# Replacing side chains on a minibinder against an M48B peptidase

The starting design is a 93-residue helical minibinder set against an M48B family peptidase from Gammaproteobacteria, possibly just one domain of that protein. Every structure and outcome here is computed, and none has been measured.

Target sequence: MDSGNQVASKSSKYGKRLAKIAKALGNNINGTPVNYKVYMTSDVNAWAMANGCVRVYSGLMDMMNDNEIEGVLGHELGHVALGTRWLK

Starting binder sequence: NLIEYLLSGNYSWATIMRELGATPRQFRIVMSKHGSSFKDVFEEIIELAEILEEDPDDEDAQERLEDAVEKQRELERSFLEDLIELVEKERLQ

Here is the predicted structure of the unmutated complex.
């Protein structure tokens, strides 16, 4: 569901920050792979889907430190974990 | 109402901010307070989900998972209450 959004490259500062955050949070939840991407937009947003898609906007990353982003995504990933349990 | 939306698993933080009239700065301030707790509860949930994948009839793990879900709901409520309070405080100034 990335149509209409420019995705930050993995080598960009945003991609590198997200890779570090993803390592701290994990990329597999109960058998469901988690796919992290940064959307290049000044808007402040993040979201996740029960299928493991996690998206963070560069506008949010510009205003938050890594621990704060981990909190935002930790909440999202709590819902992914609960959703994978129900979807099994 | 917003708690139910948060539990749906298909929401965005922008929707939460819009519904509450919160600015991104206000959102950050409150997330700085609550973020480590959200991460801790997430880690607890995935640990328990893994236990239950191996043994779905583990009653201790079932109870602990129910408790963790309630913890997440309480954190979400506390987060929203703090955000609402901050929005109201700054609107009156």
């Amino acid at each position: 569901m990335d149509s209409g959004n420019q995705v930050a490259s993995k080598s960009s500062k945003y991609g590198k920050r997200l890779a570090k955050i993803a390592k701290a949070l994990g990329n597999n939840i109960n058998g469901t792979p988690v796919n992290y991407k940064v959307y290049m937009t000044s808007d402040v947003n993040a979201w996740a889907m029960a299928n493991g898609c996690v998206r963070v906007y560069s506008g949010l990353m510009d205003m938050m430190n890594d621990n704060e982003i981990e909190g935002v995504l930790g909440h999202e990933l709590g819902h992914v974990a609960l959703g994978t349990r129900w979807l099994k | 109402n917003l708690i139910e939306y948060l539990l749906s698993g298909n929401y965005s933080w922008a929707t939460i901010m819009r519904e509450l009239g919160a600015t991104p700065r206000q959102f950050r301030i409150v997330m700085s307070k609550h973020g480590s707790s959200f991460k801790d509860v997430f880690e607890e949930i995935i640990e328990l989900a893994e236990i239950l994948e191996e043994d779905p009839d583990d009653e201790d793990a079932q109870e602990r998972l129910e408790d963790a879900v309630e913890k997440q709901r309480e954190l979400e409520r506390s987060f929203l209450e703090d955000l609402i309070e901050l929005v109201e405080k700054e609107r009156l100034q």

The binder's third helix runs along the target from Met63 to Leu82, presenting Pro24, Phe27, Met31, Phe38, Phe42 and Ile45. Its Arg28 and Lys39 form salt bridges with target Glu68 and Glu70. From helix 2, Trp13 lies against target Val72 and His75, while Glu76 in helix 4 hydrogen-bonds to target His75 and His79. Both chains have a Glu76.

## Step 1: F42Y

F42Y is computed to be favorable and becomes the current lead. In helix 3, Phe42 sits among target Leu25, Ile29, Gly74, Leu77 and Gly78. Tyrosine keeps these neighbors and adds a hydrogen bond to the Leu25 backbone. Gaining a polar anchor without giving up the ring plausibly explains the result, although binder Tyr11 lets go of target His75 and His79.

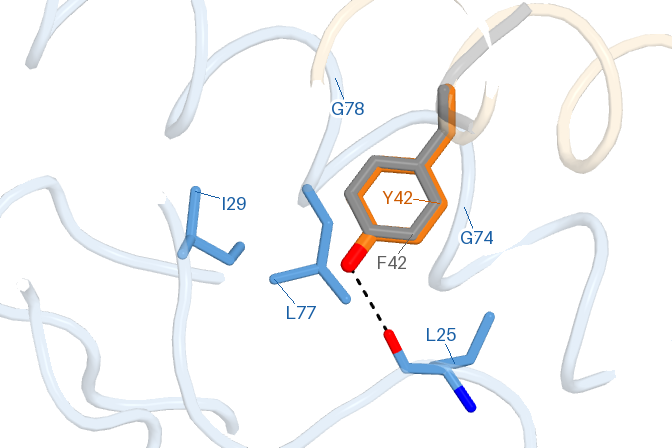
F42Y, with the old side chain gray, the new one orange, and target Leu25, Ile29, Gly74, Leu77 and Gly78 blue. Only one of the repeated predictions is pictured each time, with dashes for its possible hydrogen bonds; a bond that most other predictions lack is treated as absent in the text.

## Step 2: F27L

F27L scores above the current lead and is carried forward. The phenylalanine in helix 3 touches target Met64 and Val72, whereas leucine reaches only Met64. Meanwhile, binder Asn10 gains a hydrogen bond to the target Ala48 backbone, Ser12 meets target Trp47, and the Trp13 backbone bonds to target Asn45. The smaller side chain may let that stretch settle against the target's strand.

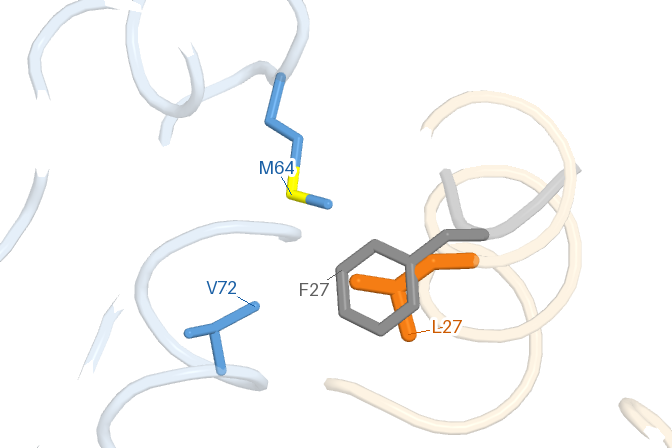
F27L beside target Met64 and Val72.

## Step 3: W13M

W13M brings a large predicted loss, so tryptophan stays. Trp13 nestles against target Ala46, Val72, His75 and Glu76, with hydrogen bonds to Asn45, Ala46, Val72 and Glu76. Methionine retains only the His75 contact, and binder Asn10 and Ser12 lose their hold on the strand. A thin, flexible chain apparently cannot bridge the target's strand and helix as the indole does.

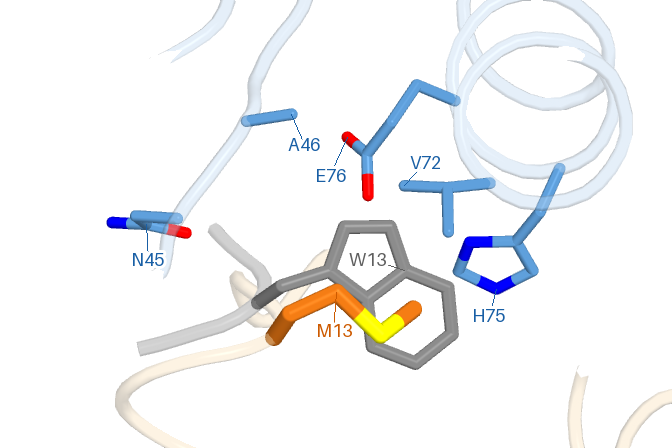
W13M among target Asn45, Ala46, Val72, His75 and Glu76.

## Step 4: E50R

E50R leaves the prediction about the same and is not kept. Glu50 in helix 3 only grazes target Asn30, and arginine finds no lasting partner. The position seems too peripheral for a charge reversal to matter.

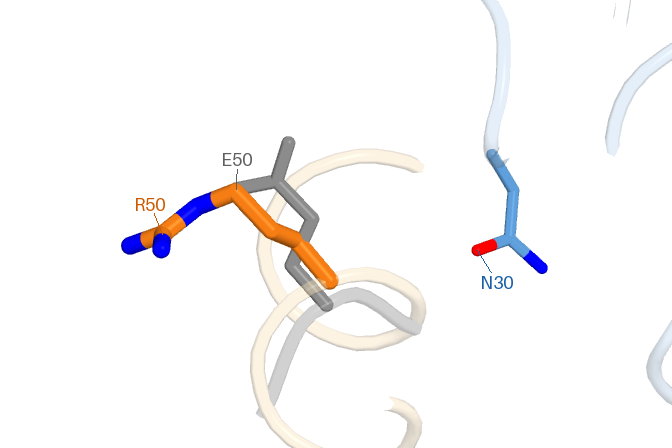
E50R near target Asn30.

## Step 5: L27Y

L27Y is predicted to destabilize the complex severely and is discarded. Leucine rests on target Met64, but tyrosine merely brushes Met64 and Val72. Binder Trp13 picks up other neighbors while losing its hydrogen bonds to target Asn45 and Val72. Since phenylalanine also trails leucine, an aromatic ring here probably disturbs the seating of Trp13.

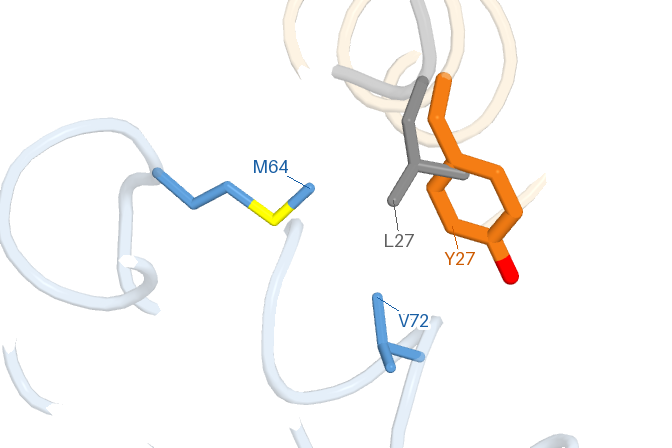
L27Y beside target Met64 and Val72.

## Step 6: S12N

S12N scores far below the current lead, and serine remains. In the loop before helix 2, Ser12 fits against target Trp47. Asparagine makes only glancing contact there and with target Asn45, Ala46 and Glu76, while binder Asn10 and Trp13 each lose a hydrogen bond to the target backbone. There may be too little room for the amide.

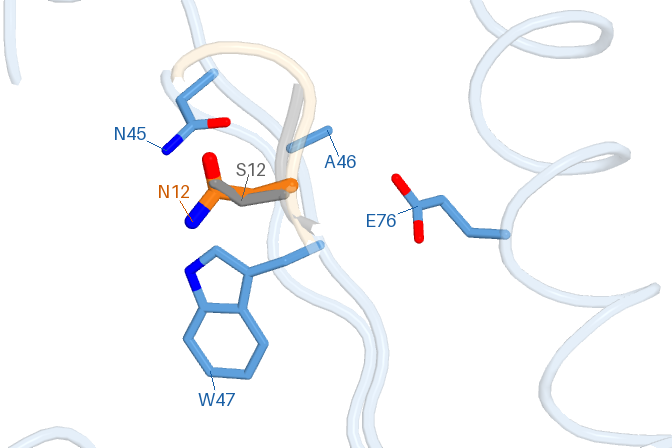
S12N with target Asn45, Ala46, Trp47 and Glu76.

## Step 7: Q72F

Q72F is expected to help, and it joins the current lead. Gln72 in helix 4 hardly reaches target His75, Gly78 and His79; phenylalanine lies against all of them and Leu82. Glycine leaves an open patch on a helix, which a flat ring is well suited to cover. That packing seems to outweigh the loss of the binder's Lys39 salt bridge and of the hydrogen bonds from Trp13 to target Glu76 and from Tyr42 to target Leu25.

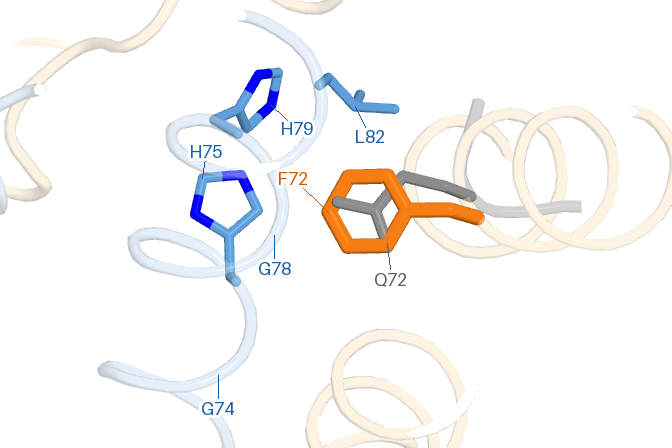
Q72F with target Gly74, His75, Gly78, His79 and Leu82.

## Step 8: N10D

N10D is computed to be roughly neutral, so the current lead stands. This loop residue still touches target His79, but it loses the hydrogen bond to Ala48 and puts a negative charge near target Glu76. The contacts do not explain why this costs so little.

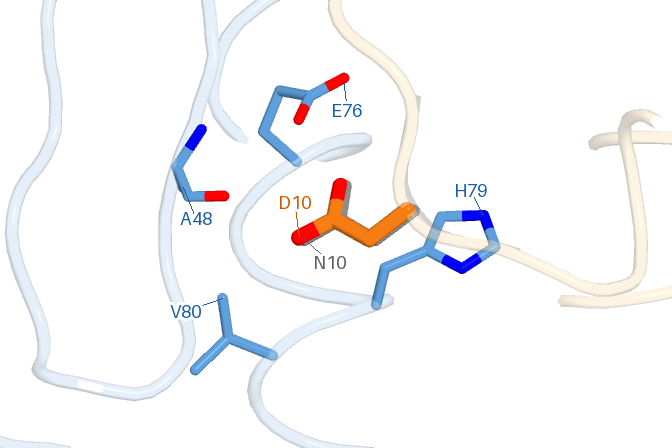
N10D with target Ala48, Glu76, His79 and Val80.

## Step 9: G9A

G9A scores level with the current lead and is set aside. The loop's backbone hydrogen bond to target His79 gives way to a faint contact. Neighboring Asn10 gains hydrogen bonds to target Glu76, which may compensate.

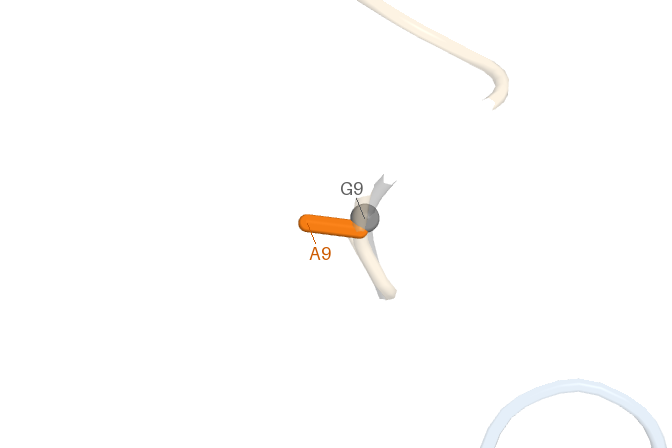
G9A, with no target residue close enough to be drawn.

## Step 10: V69M

V69M yields neither a predicted gain nor a loss, and valine stays. From helix 4, Val69 touches target Leu82 and Leu87, while methionine touches only Leu82. Either hydrophobic side chain appears adequate.

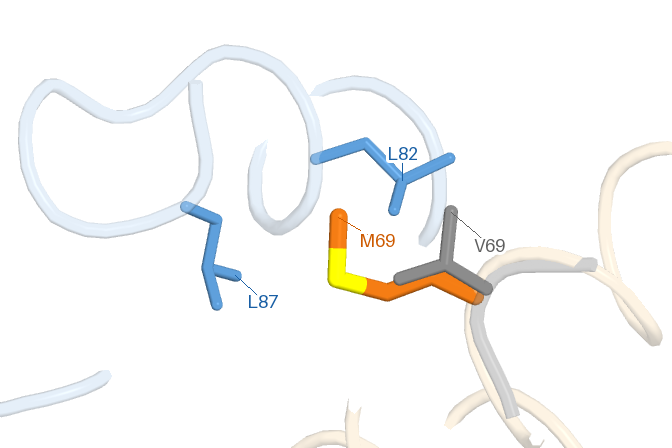
V69M beside target Leu82 and Leu87.

## Step 11: A49V

A49V makes little computed difference and is not adopted. Alanine in helix 3 skims target Asn30 and Trp86, and the larger valine makes firmer contact with both. Extra packing at this edge seems to count for little.

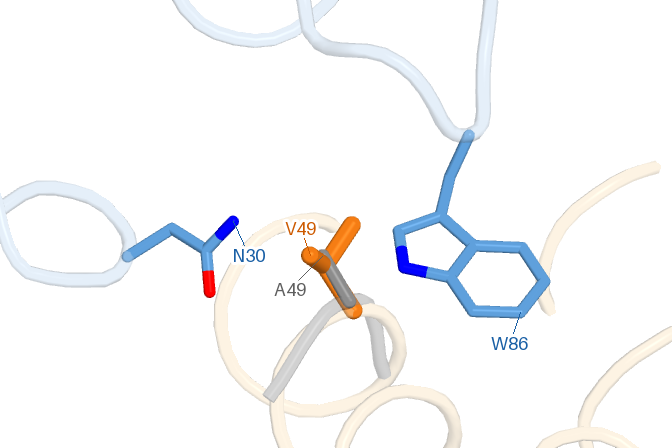
A49V beside target Asn30 and Trp86.

## Step 12: E76D

E76D is expected to hurt, so glutamate is retained. Binder Glu76 both hydrogen-bonds to target His75 and His79 and lies against them. Aspartate, one methylene shorter, keeps the bonds but loses the packing, and binder Gly9 and Asn10 release His79 as their loop changes partners. The longer reach probably matters as well as the carboxylate.

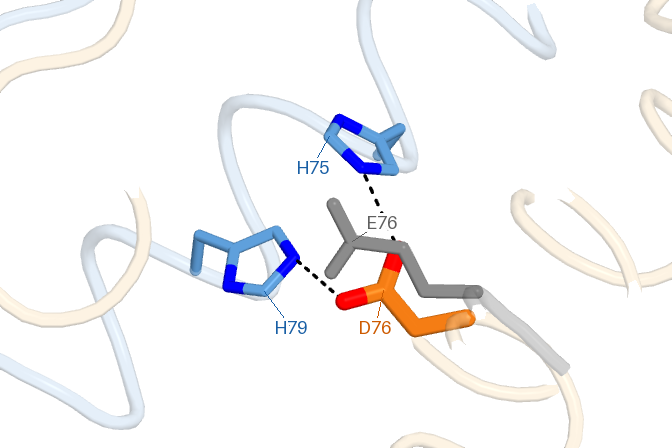
E76D facing target His75 and His79.

## Step 13: Y42A

Y42A is computed to be strongly unfavorable and is dropped. By now Tyr42 rests on target Leu77, Gly78 and Ala81, whereas alanine reaches only Gly74. Contacts also shift in the binder loop around Asn10. The hydrogen bond to target Leu25 is already absent in the current lead, so lost ring packing is the likelier cause.

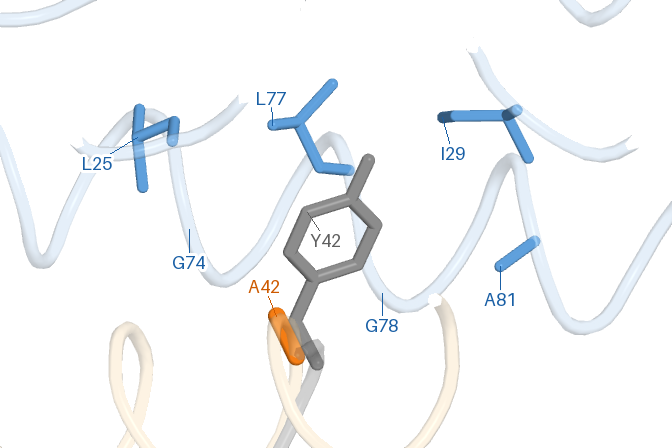
Y42A among target Leu25, Ile29, Gly74, Leu77, Gly78 and Ala81.

## Step 14: W13F

W13F is a predicted loss, though a smaller one than W13M, and is not kept. Phenylalanine preserves the backbone hydrogen bonds to target Asn45 and Ala46 and still meets Val72, His75 and Glu76. It gives up packing against Ala46 and, lacking the indole NH, the bond to the Val72 backbone. A plain ring appears to do only part of tryptophan's job.

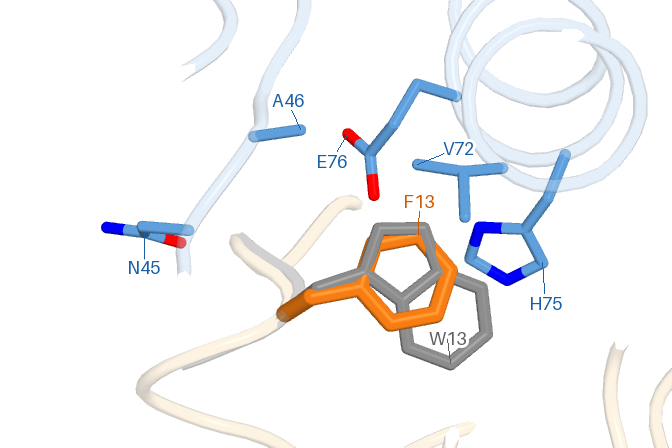
W13F among target Asn45, Ala46, Val72, His75 and Glu76.

## Step 15: E53N

With E53N the prediction hardly moves, and the current lead is unchanged. Glu53, late in helix 3, leans on target Trp86; asparagine instead hydrogen-bonds to Asn30 and Trp86, while binder Val69 loses target Leu87. Hydrogen bonds at a rim compete with water, which may limit their value.

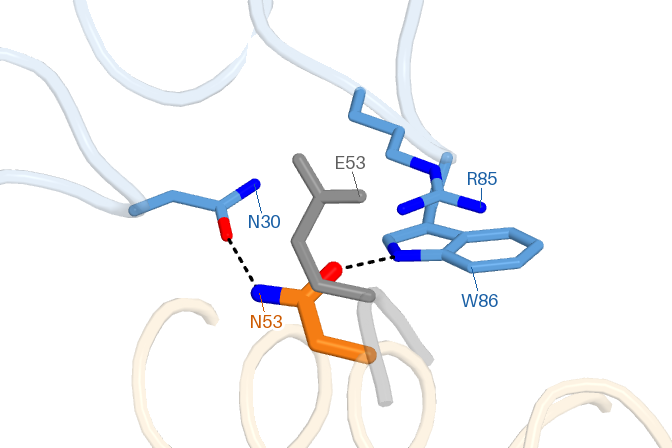
E53N near target Asn30, Arg85 and Trp86.

## Step 16: P24K

P24K is predicted to destabilize the complex greatly, so proline stays. Both residues touch target Val44 and Met63, and binder Arg28 even regains its salt bridge to target Glu68, so the local contacts offer no explanation. Farther away, binder Gly9, Asn10 and Ser12 all lose contacts. Proline's rigidity early in helix 3 may help position the preceding segment.

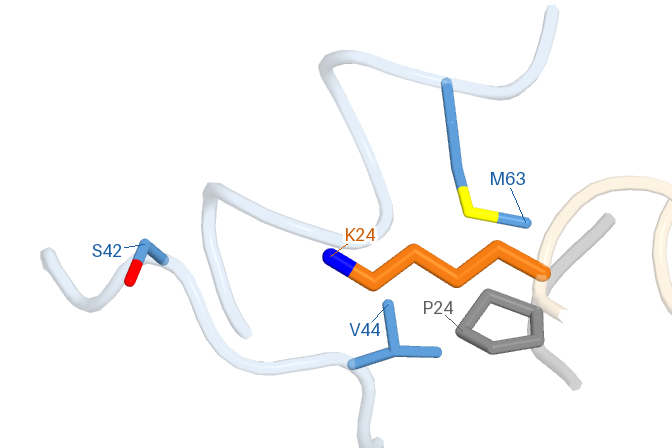
P24K with target Ser42, Val44 and Met63.

## Step 17: E53Q

E53Q scores about the same as the current lead and is not carried forward. Glutamine keeps the contact with target Trp86 and adds one with Asn30. As with asparagine, removing the charge here seems immaterial.

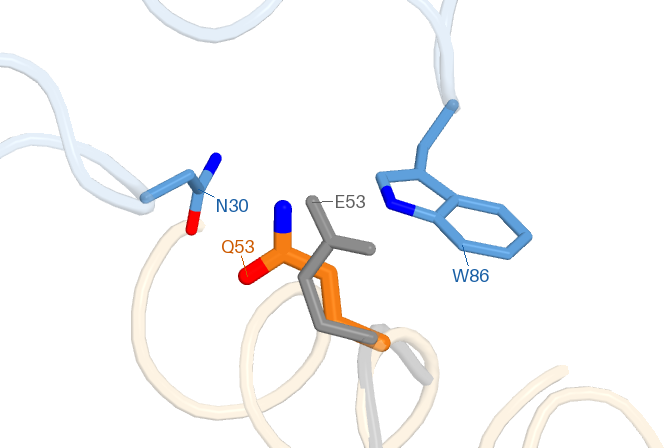
E53Q near target Asn30 and Trp86.

## The final design and what the target wants

The best design carries F42Y, F27L and Q72F. It scores far above the start, and its interface is predicted with confidence.

Final binder sequence: NLIEYLLSGNYSWATIMRELGATPRQLRIVMSKHGSSFKDVYEEIIELAEILEEDPDDEDAQERLEDAVEKFRELERSFLEDLIELVEKERLQ

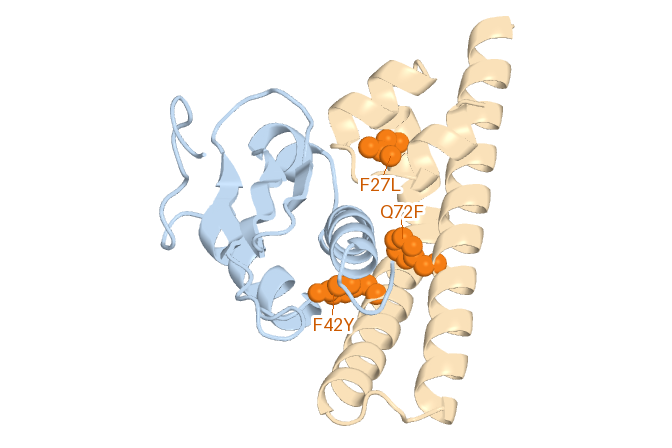
The final complex, with the target pale blue, the binder pale orange, and the side chains changed by F27L, F42Y and Q72F as orange spheres.

The predictions favor a binder that covers the target helix from Val72 to Leu82 with aromatic rings. Binder position 13 does best with tryptophan, which also links to the target's strand. Position 42 prefers tyrosine, and position 72 prefers phenylalanine to glutamine, with both rings lying over target Gly78. At binder position 76, glutamate suits the two target histidines better than the shorter aspartate.

Around these anchors, the predictions favor compact residues: serine at 12, proline at 24 and leucine at 27. Binder positions 9, 10, 49, 50, 53 and 69 tolerate the replacements tried but gain nothing from them. The changes expected to hurt, and so to avoid, are shrinking Trp13, Tyr42 or Glu76 on the binder, placing a ring at 27, enlarging Ser12 to asparagine, and exchanging Pro24 for lysine.